The target is a type II toxin-antitoxin system PemK/MazF family toxin from Piscibacillus salipiscarius: MKSKSEFDVKRGMILLANLKGLLTSKYGTLKPVLVIQNDKGNKHSPCTIVVVSNGEKDKRGFFVWDFDLVFTIDKKRLQSFIGYILSDELWKIQDTLNQSLISVKQS

The starting binder is a nanobody of 121 residues: EVQLVESGGGLVQPGGSLRLSCAASGSGFRVVSSAWYRQAPGKGRELVAGINRDGSTFYADSVKGRFTISRDNAKNTLYLQMNSLRPEDTAVYYCAFVVRPLDTGDWRDYWGQGTLVTVSS

Computed backbone of the complex, before any changes:
Amino acid sequence: MKSKSEFDVKRGMILLANLKGLLTSKYGTLKPVLVIQNDKGNKHSPCTIVVVSNGEKDKRGFFVWDFDLVFTIDKKRLQSFIGYILSDELWKIQDTLNQSLISVKQS
Amino acid sequence: EVQLVESGGGLVQPGGSLRLSCAASGSGFRVVSSAWYRQAPGKGRELVAGINRDGSTFYADSVKGRFTISRDNAKNTLYLQMNSLRPEDTAVYYCAFVVRPLDTGDWRDYWGQGTLVTVSS
């Protein structure tokens, strides 16, 4: 039996996650992920939604998030706690995700 | 490779204090974050407190104001100061470190074997 933690996952948590089978083998299997699913969903679903980082940090010390790598994953893939994102950074991430989806024209 | 050894557990009365230590050994890696978890009999494991490399901290609501996580980088040792202990704090406490190898490669975590804390009259 793994001794990994079974704890409540919250939006804004940065966790180490096992991404085996989701990425090509050249990326490795354990990566930092940011939980972006709302906490109602986190509480009631076996899955959550994450954004992946390759582990690089910008000059301010924040993880660089790869918005090409957004996954719904089983919570069992989540392992050790790394940190919590600041609210301002979470807002920027949400804004970035929305921009990739938005080209709204007046009809 | 990293090995983690917890210590400082024991029997204490309600309202008492304990200080847990987690000493890390090994080289060739950079610590990204460390955290304390606990597991009470018959229950799942709970994240208690965490500290990342920049020194920012996280605490579970159940321990805020009573527990303080800290780290001594020179000794590669993680601490948990537990004050105002309650019977519901009784658990095996585990430390974990998230590390990154100094060269490119997979991130890893390492876990200690645990130290028992019993809070009882």

Numbering runs sequentially along each chain, with no antibody scheme. The site centers on target residues Q79 to Y84 and nearby hydrophobic side chains. The binder's S33 and Y37 hydrogen bond to the backbone of target F81, while its L47 and F58 rest against that residue. From CDR3, W107 lies across target L16, P32, G55, F63 and I82, and D109 hydrogen bonds to target Q79 and S80. All structures and outcomes here are computed, and none has been measured.

Does the variant with D to E at position 109 show higher predicted affinity than the starting design? No, lower. The longer acid still hydrogen bonds to target S80, but it loses contact with target L16 and its hydrogen bond to Q79. The extra methylene may place the carboxylate less well, and D109 stays.

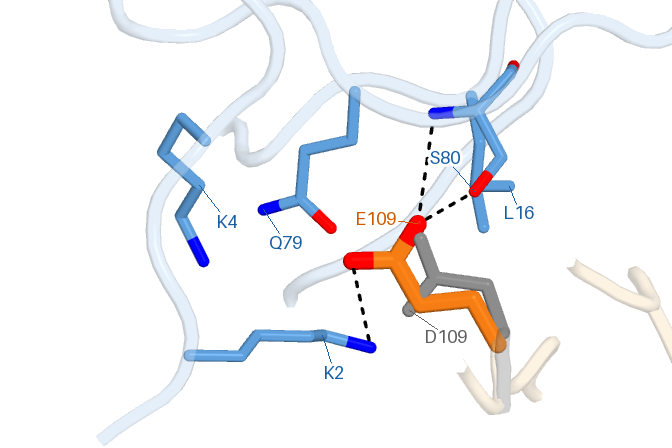
D to E at position 109, with the old side chain gray, the new one orange, and target residues including L16, Q79 and S80 blue. Each close-up shows one of several predicted models, with close polar atoms joined by dashes; only those that persist from model to model count as bonds in the text.

Is the variant with D to M at position 109 predicted to bind worse than the starting design? Yes, far worse, and no reliable complex emerges. Methionine cannot reproduce the carboxylate's hydrogen bonds to target Q79 and S80, which suggests that they help anchor CDR3.

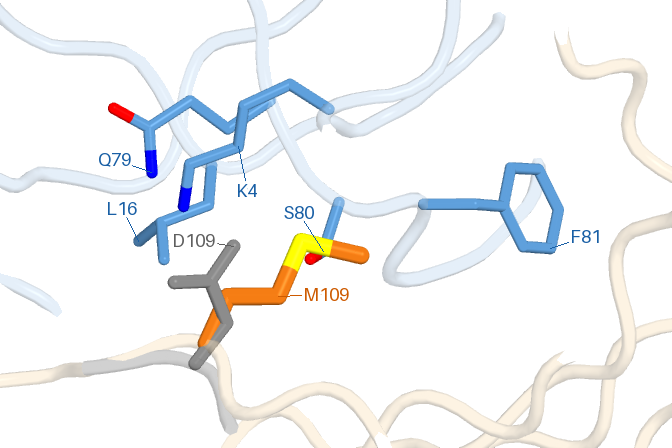
D to M at position 109, overlaid on the earlier pose near target L16, Q79 and S80.

What happens to predicted binding with N to M at position 52, F to L at 58 and D to S at 106? It falls sharply, leaving the binder's placement uncertain. In CDR2, N52 only grazes target I82, but F58 covers target M13, F81 and Y84. In CDR3, D106 touches target G28. Losing the aromatic ring is a plausible cause, though the substitutions cannot be separated.

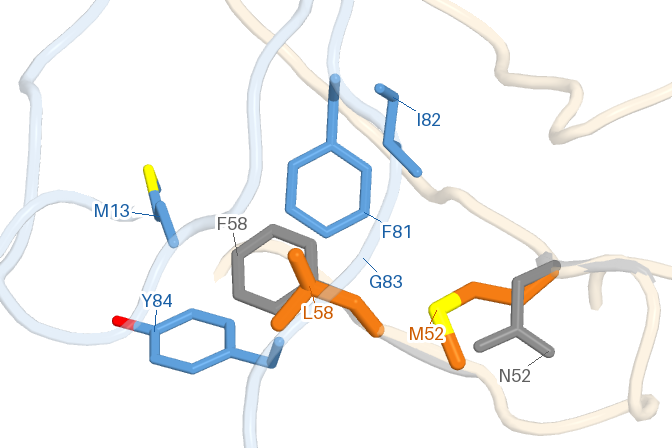
F to L at position 58 and N to M at 52, overlaid on the earlier pose near target M13, F81, I82 and Y84.

Does the variant with G to F at position 50, V to Y at 98 and D to T at 106 show enhanced predicted affinity? No, it is greatly diminished, with no dependable model of the complex. The binder's G50 lies close to target F81 and its V98 meets target I82, so either new ring could crowd the interface. The change beside target G28 may also contribute.

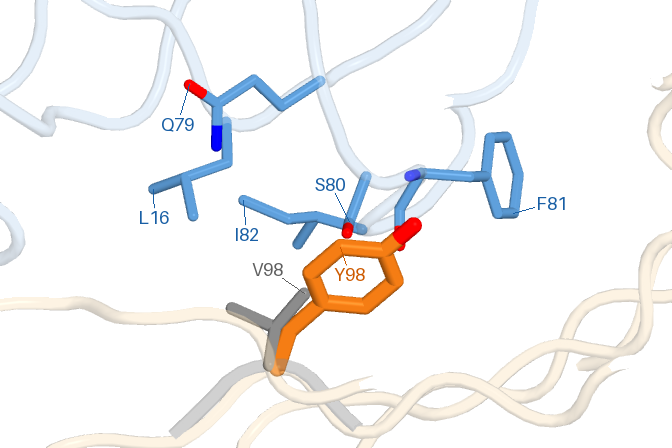
V to Y at position 98, overlaid on the earlier pose near target L16, S80, F81 and I82.

Is the variant with N to A at position 52 expected to bind worse than the starting design? No, better. Asparagine only brushes target I82, and alanine sits lightly beside target F81, I82 and G83. Removing an amide with no hydrogen bond to the target may help, but these faint contacts do not settle the reason. This becomes the best design so far.

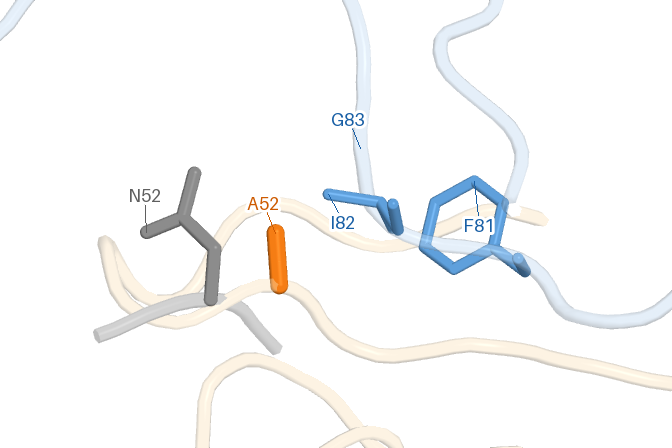
N to A at position 52, beside target F81, I82 and G83.

What happens to binding when D to E at position 109 is made alongside A52? It likely goes down. Glutamate keeps a hydrogen bond to target S80 but gives up L16 and Q79, and the binder's W107 loses target I82. The longer side chain may disturb its CDR3 neighbors, and it is not kept.

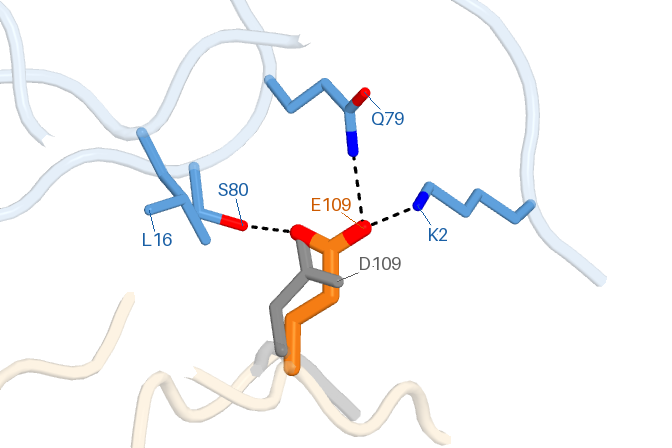
D to E at position 109, near target L16, Q79 and S80.

Does the variant with A to D at position 52 and R to A at 108 show higher predicted affinity than the best design so far? Yes, higher. D52 makes only glancing contact with target I82 and G83, and A108, like the arginine, is marginal to target L16 and L30. The binder's W107, however, now reaches target L30. Trimming the adjacent arginine may let it settle, although neither substitution is tested alone. Both are carried forward.

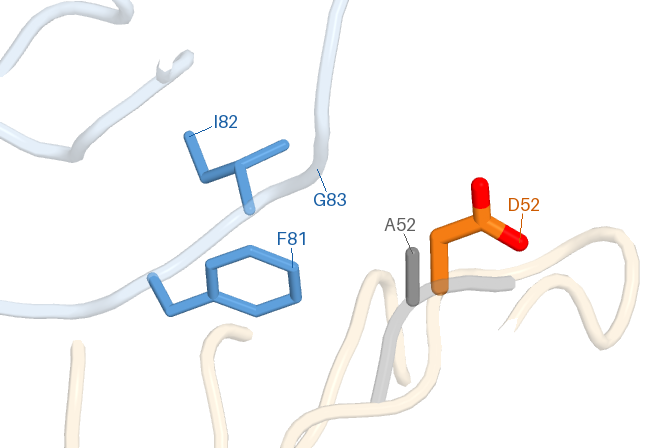
A to D at position 52, beside target F81, I82 and G83.

Is the variant with S to G at position 33, R to E at 53 and D to E at 54 predicted to bind worse? No, it binds better in the model. In CDR1, glycine gives up serine's hydrogen bond to the target F81 backbone and most of its contact with I82. In CDR2, positions 53 and 54 go from no lasting contact to salt bridges with target K57, and E54 also meets target G61. The binder's L47 gains target M13, and its V98 gains target L16. Charge pairing and closer seating probably share the credit, and all three substitutions join the best design so far.

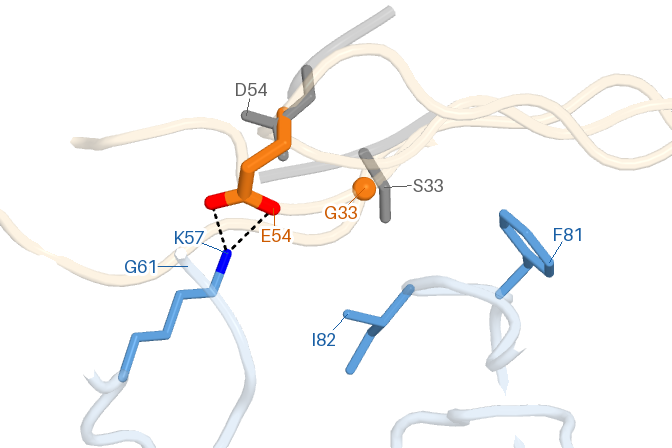
S to G at position 33 and D to E at 54, with target K57, G61, F81 and I82.

What happens to predicted binding with D to Q at position 52, F to Y at 58 and D to Y at 109? It drops steeply. Q52 gains a hydrogen bond to the backbone of target Y84, but Y58 loses target M13, and Y109 keeps the hydrogen bond to target Q79 while losing those to S80. The binder's L47 and W107 also lose target M13 and I82, respectively. The new bond apparently cannot offset these losses.

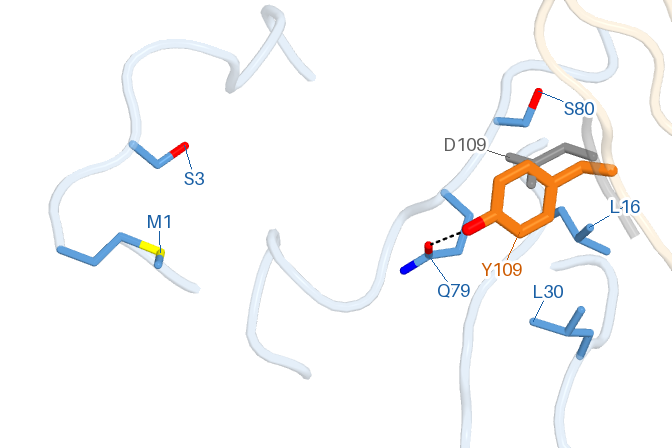
D to Y at position 109, near target L16, L30, Q79 and S80.

Does the variant with S to Q at position 34, E to D at 53 and W to F at 107 show enhanced predicted affinity? No, comparable. Position 34 stays marginal to target F81. D53 still pairs with target K57, though the binder's E54 no longer does. The smaller F107 holds target L16, P32 and G55 but loses L30, F63 and I82. The contacts do not explain why this costs so little, and the best design so far stands.

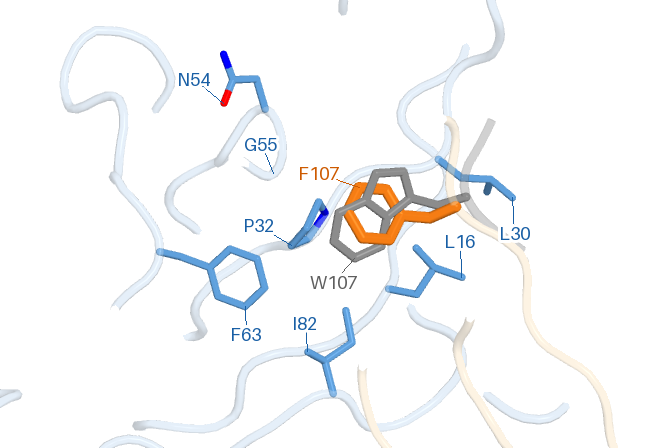
W to F at position 107, among target L16, L30, P32, G55, F63 and I82.

Is the variant with G to L at position 33, G to W at 50 and I to F at 51 expected to bind worse? Yes, much worse, and the prediction finds no convincing arrangement of the two proteins. All three original residues lie at the edge of contact with target F81, and G33 and I51 also skirt I82. The added bulk probably leaves this target strand too little room.

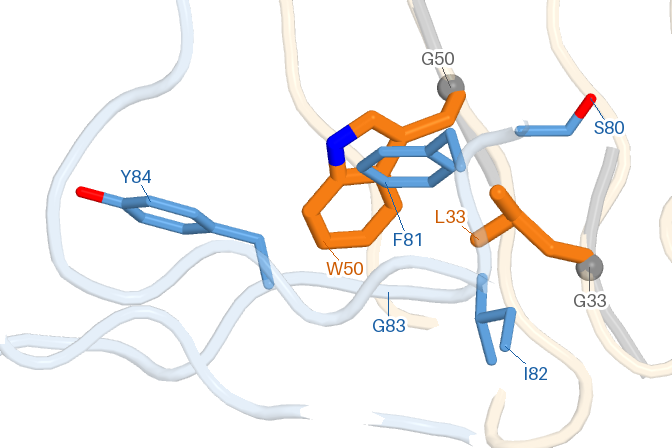
G to L at position 33 and G to W at 50, overlaid on the earlier pose near target F81, I82 and G83.

What happens to binding when D to E at position 109 is made in the current best design? It likely stays put. Glutamate keeps the hydrogen bonds to the side chain and backbone of target S80, while losing L16 and the hydrogen bond to Q79. Similar losses accompanied poorer predictions earlier, so the rest of this interface may compensate. D109 is retained.

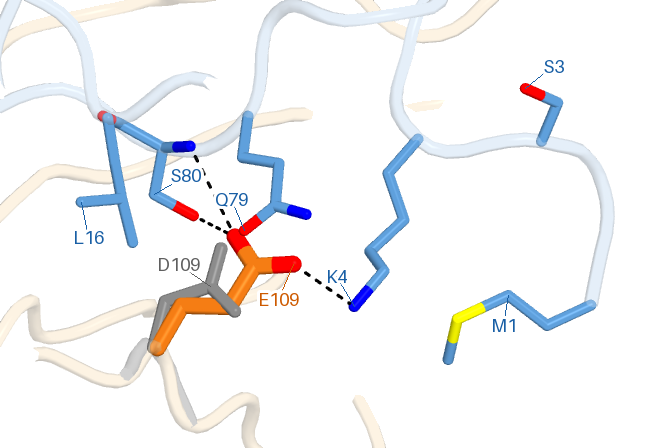
D to E at position 109, with target K4, L16, Q79 and S80 nearby.

Does the variant with only S to Q at position 34 show higher predicted affinity? No, about the same. Both side chains scarcely meet target F81, so the amide appears to add nothing to the interface. S34 stays.

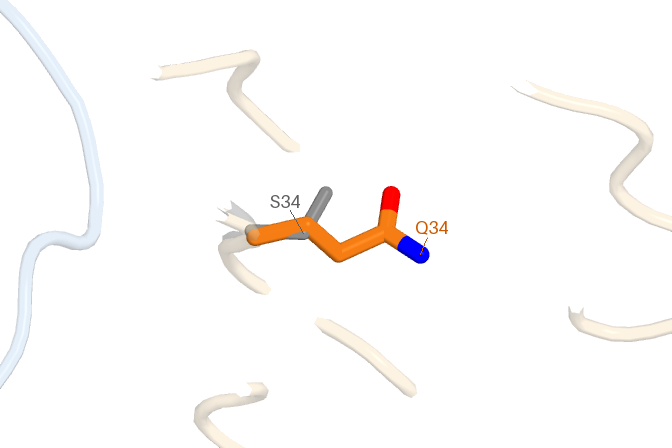
S to Q at position 34, with no target residue close enough to draw.

Is the variant with S to W at position 34 predicted to bind worse than the best design so far? Yes, worse. Contact with target F81 remains just as faint and does not explain the result. The large ring may fit poorly within the nanobody itself.

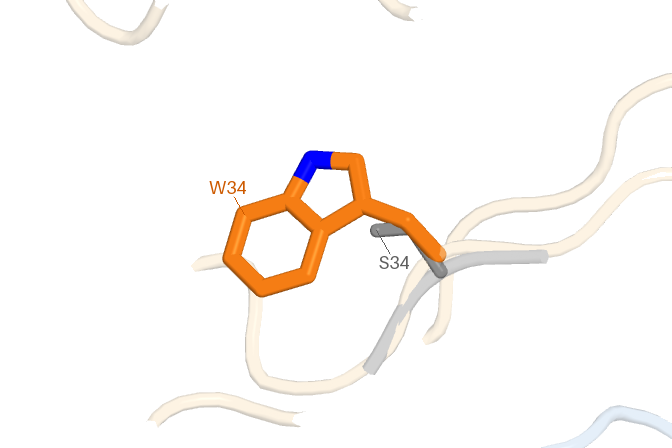
S to W at position 34, with no target residue near enough to show.

What happens to predicted binding with G to S at position 50? It falls a long way. Serine presses directly against target F81, which glycine only skirts. Meanwhile, the binder's A35 loses target F81, and both L47 and F58 lose target M13. This lone substitution suggests that glycine leaves a space the F81 ring needs, and that even a small side chain disrupts the surrounding fit.

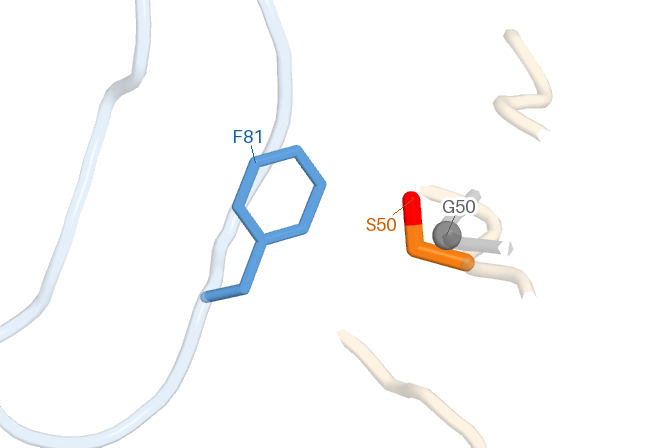
G to S at position 50, beside target F81.

Does the variant with D to T at position 52, E to K at 53 and V to P at 98 show enhanced predicted affinity? No, greatly diminished. T52 rests against target F81 and G83, P98 keeps valine's partners, and some contacts appear elsewhere. However, both salt bridges to target K57 vanish, and the binder's D109 loses its hydrogen bond to target Q79. Lysine at 53 may repel K57, and proline may distort CDR3, but neither effect is isolated.

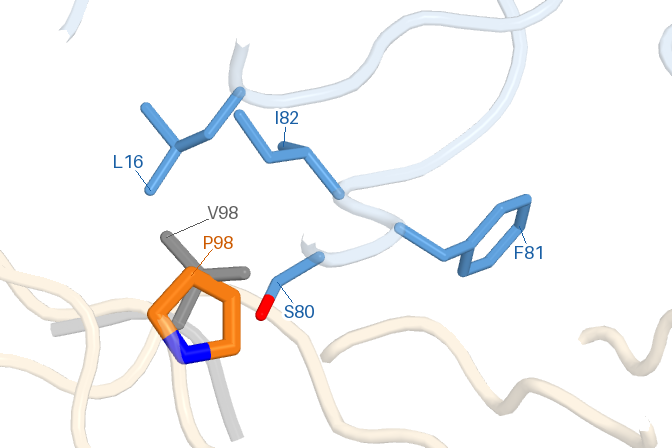
V to P at position 98, near target L16, S80, F81 and I82.

Is the variant with G to Q at position 33, S to T at 34 and D to V at 109 expected to bind worse? Yes, far worse. Q33 meets target I82, T34 has no lasting contact, and V109 touches target L16 and S80 without aspartate's hydrogen bonds. The binder shifts, gaining target G28 through D106, while its A35 loses target F81 and its L47 loses target F7 and M13. Added bulk at 33 and the missing acid at 109 could each contribute.

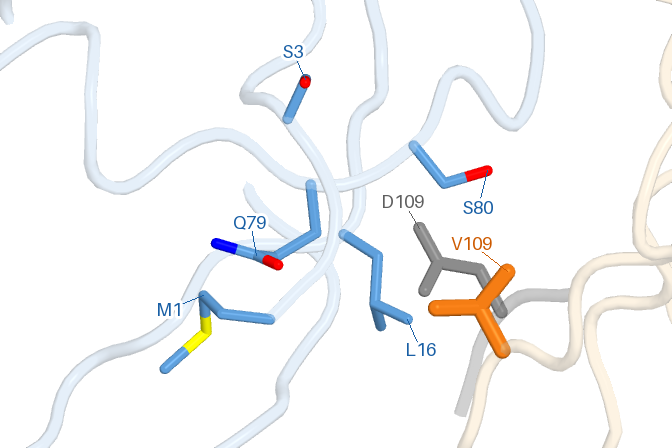
D to V at position 109, near target L16, Q79 and S80.

What happens to predicted binding with G to V at position 33, E to W at 54 and A to N at 108? It goes down sharply. V33 contacts target I82, W54 loses target K57 and G61, and N108 remains peripheral. The binder again shifts, with the same losses at A35 and L47. Both shifted variants put a larger side chain at 33, which hints at crowding there, though each carries other substitutions.

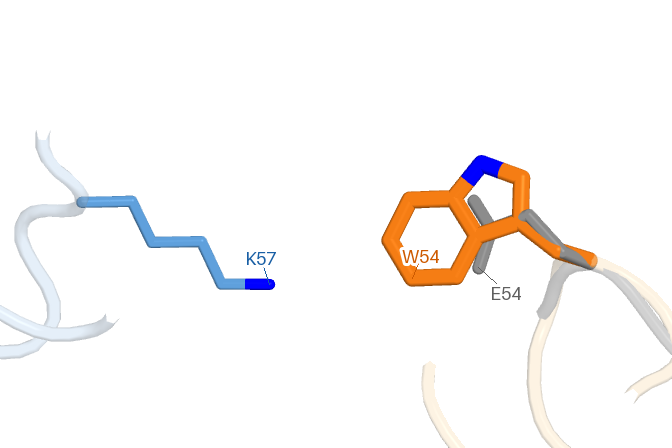
E to W at position 54 near target K57, with the old binder overlaid on the new pose.

The best design overall carries S to G at position 33, N to D at 52, R to E at 53, D to E at 54 and R to A at 108. It is predicted to bind far better than the starting design, with a confidently modelled interface: EVQLVESGGGLVQPGGSLRLSCAASGSGFRVVGSAWYRQAPGKGRELVAGIDEEGSTFYADSVKGRFTISRDNAKNTLYLQMNSLRPEDTAVYYCAFVVRPLDTGDWADYWGQGTLVTVSS

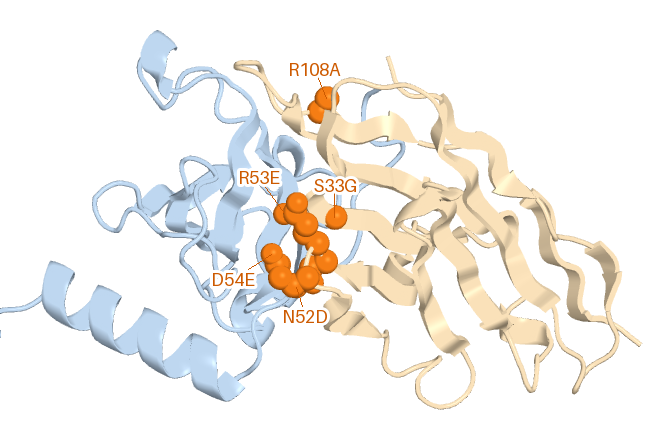
The final complex, with the target pale blue, the binder pale orange and the side chains that differ from the start as orange spheres.

The predictions favor a binder that surrounds target F81 while leaving it room. Binder A35, L47 and F58 supply hydrophobic contact, Y37 hydrogen bonds to its backbone, and glycine at 50 appears essential to the fit. Glycine is also favored at 33, though that evidence comes from combined substitutions. In CDR3, the predictions favor a compact hydrophobic residue at 98 and an aromatic at 107 over the patch around target L16 and P32, with phenylalanine tolerated in one combination. Target Q79 and S80 are best served by aspartate at 109, as glutamate at most equals it. Target K57 favors acids at 53 and 54. The changes to avoid are any side chain at 50, bulk at 33, tryptophan at 34, a hydrophobic replacement at 109 and, less certainly, a positive charge facing target K57.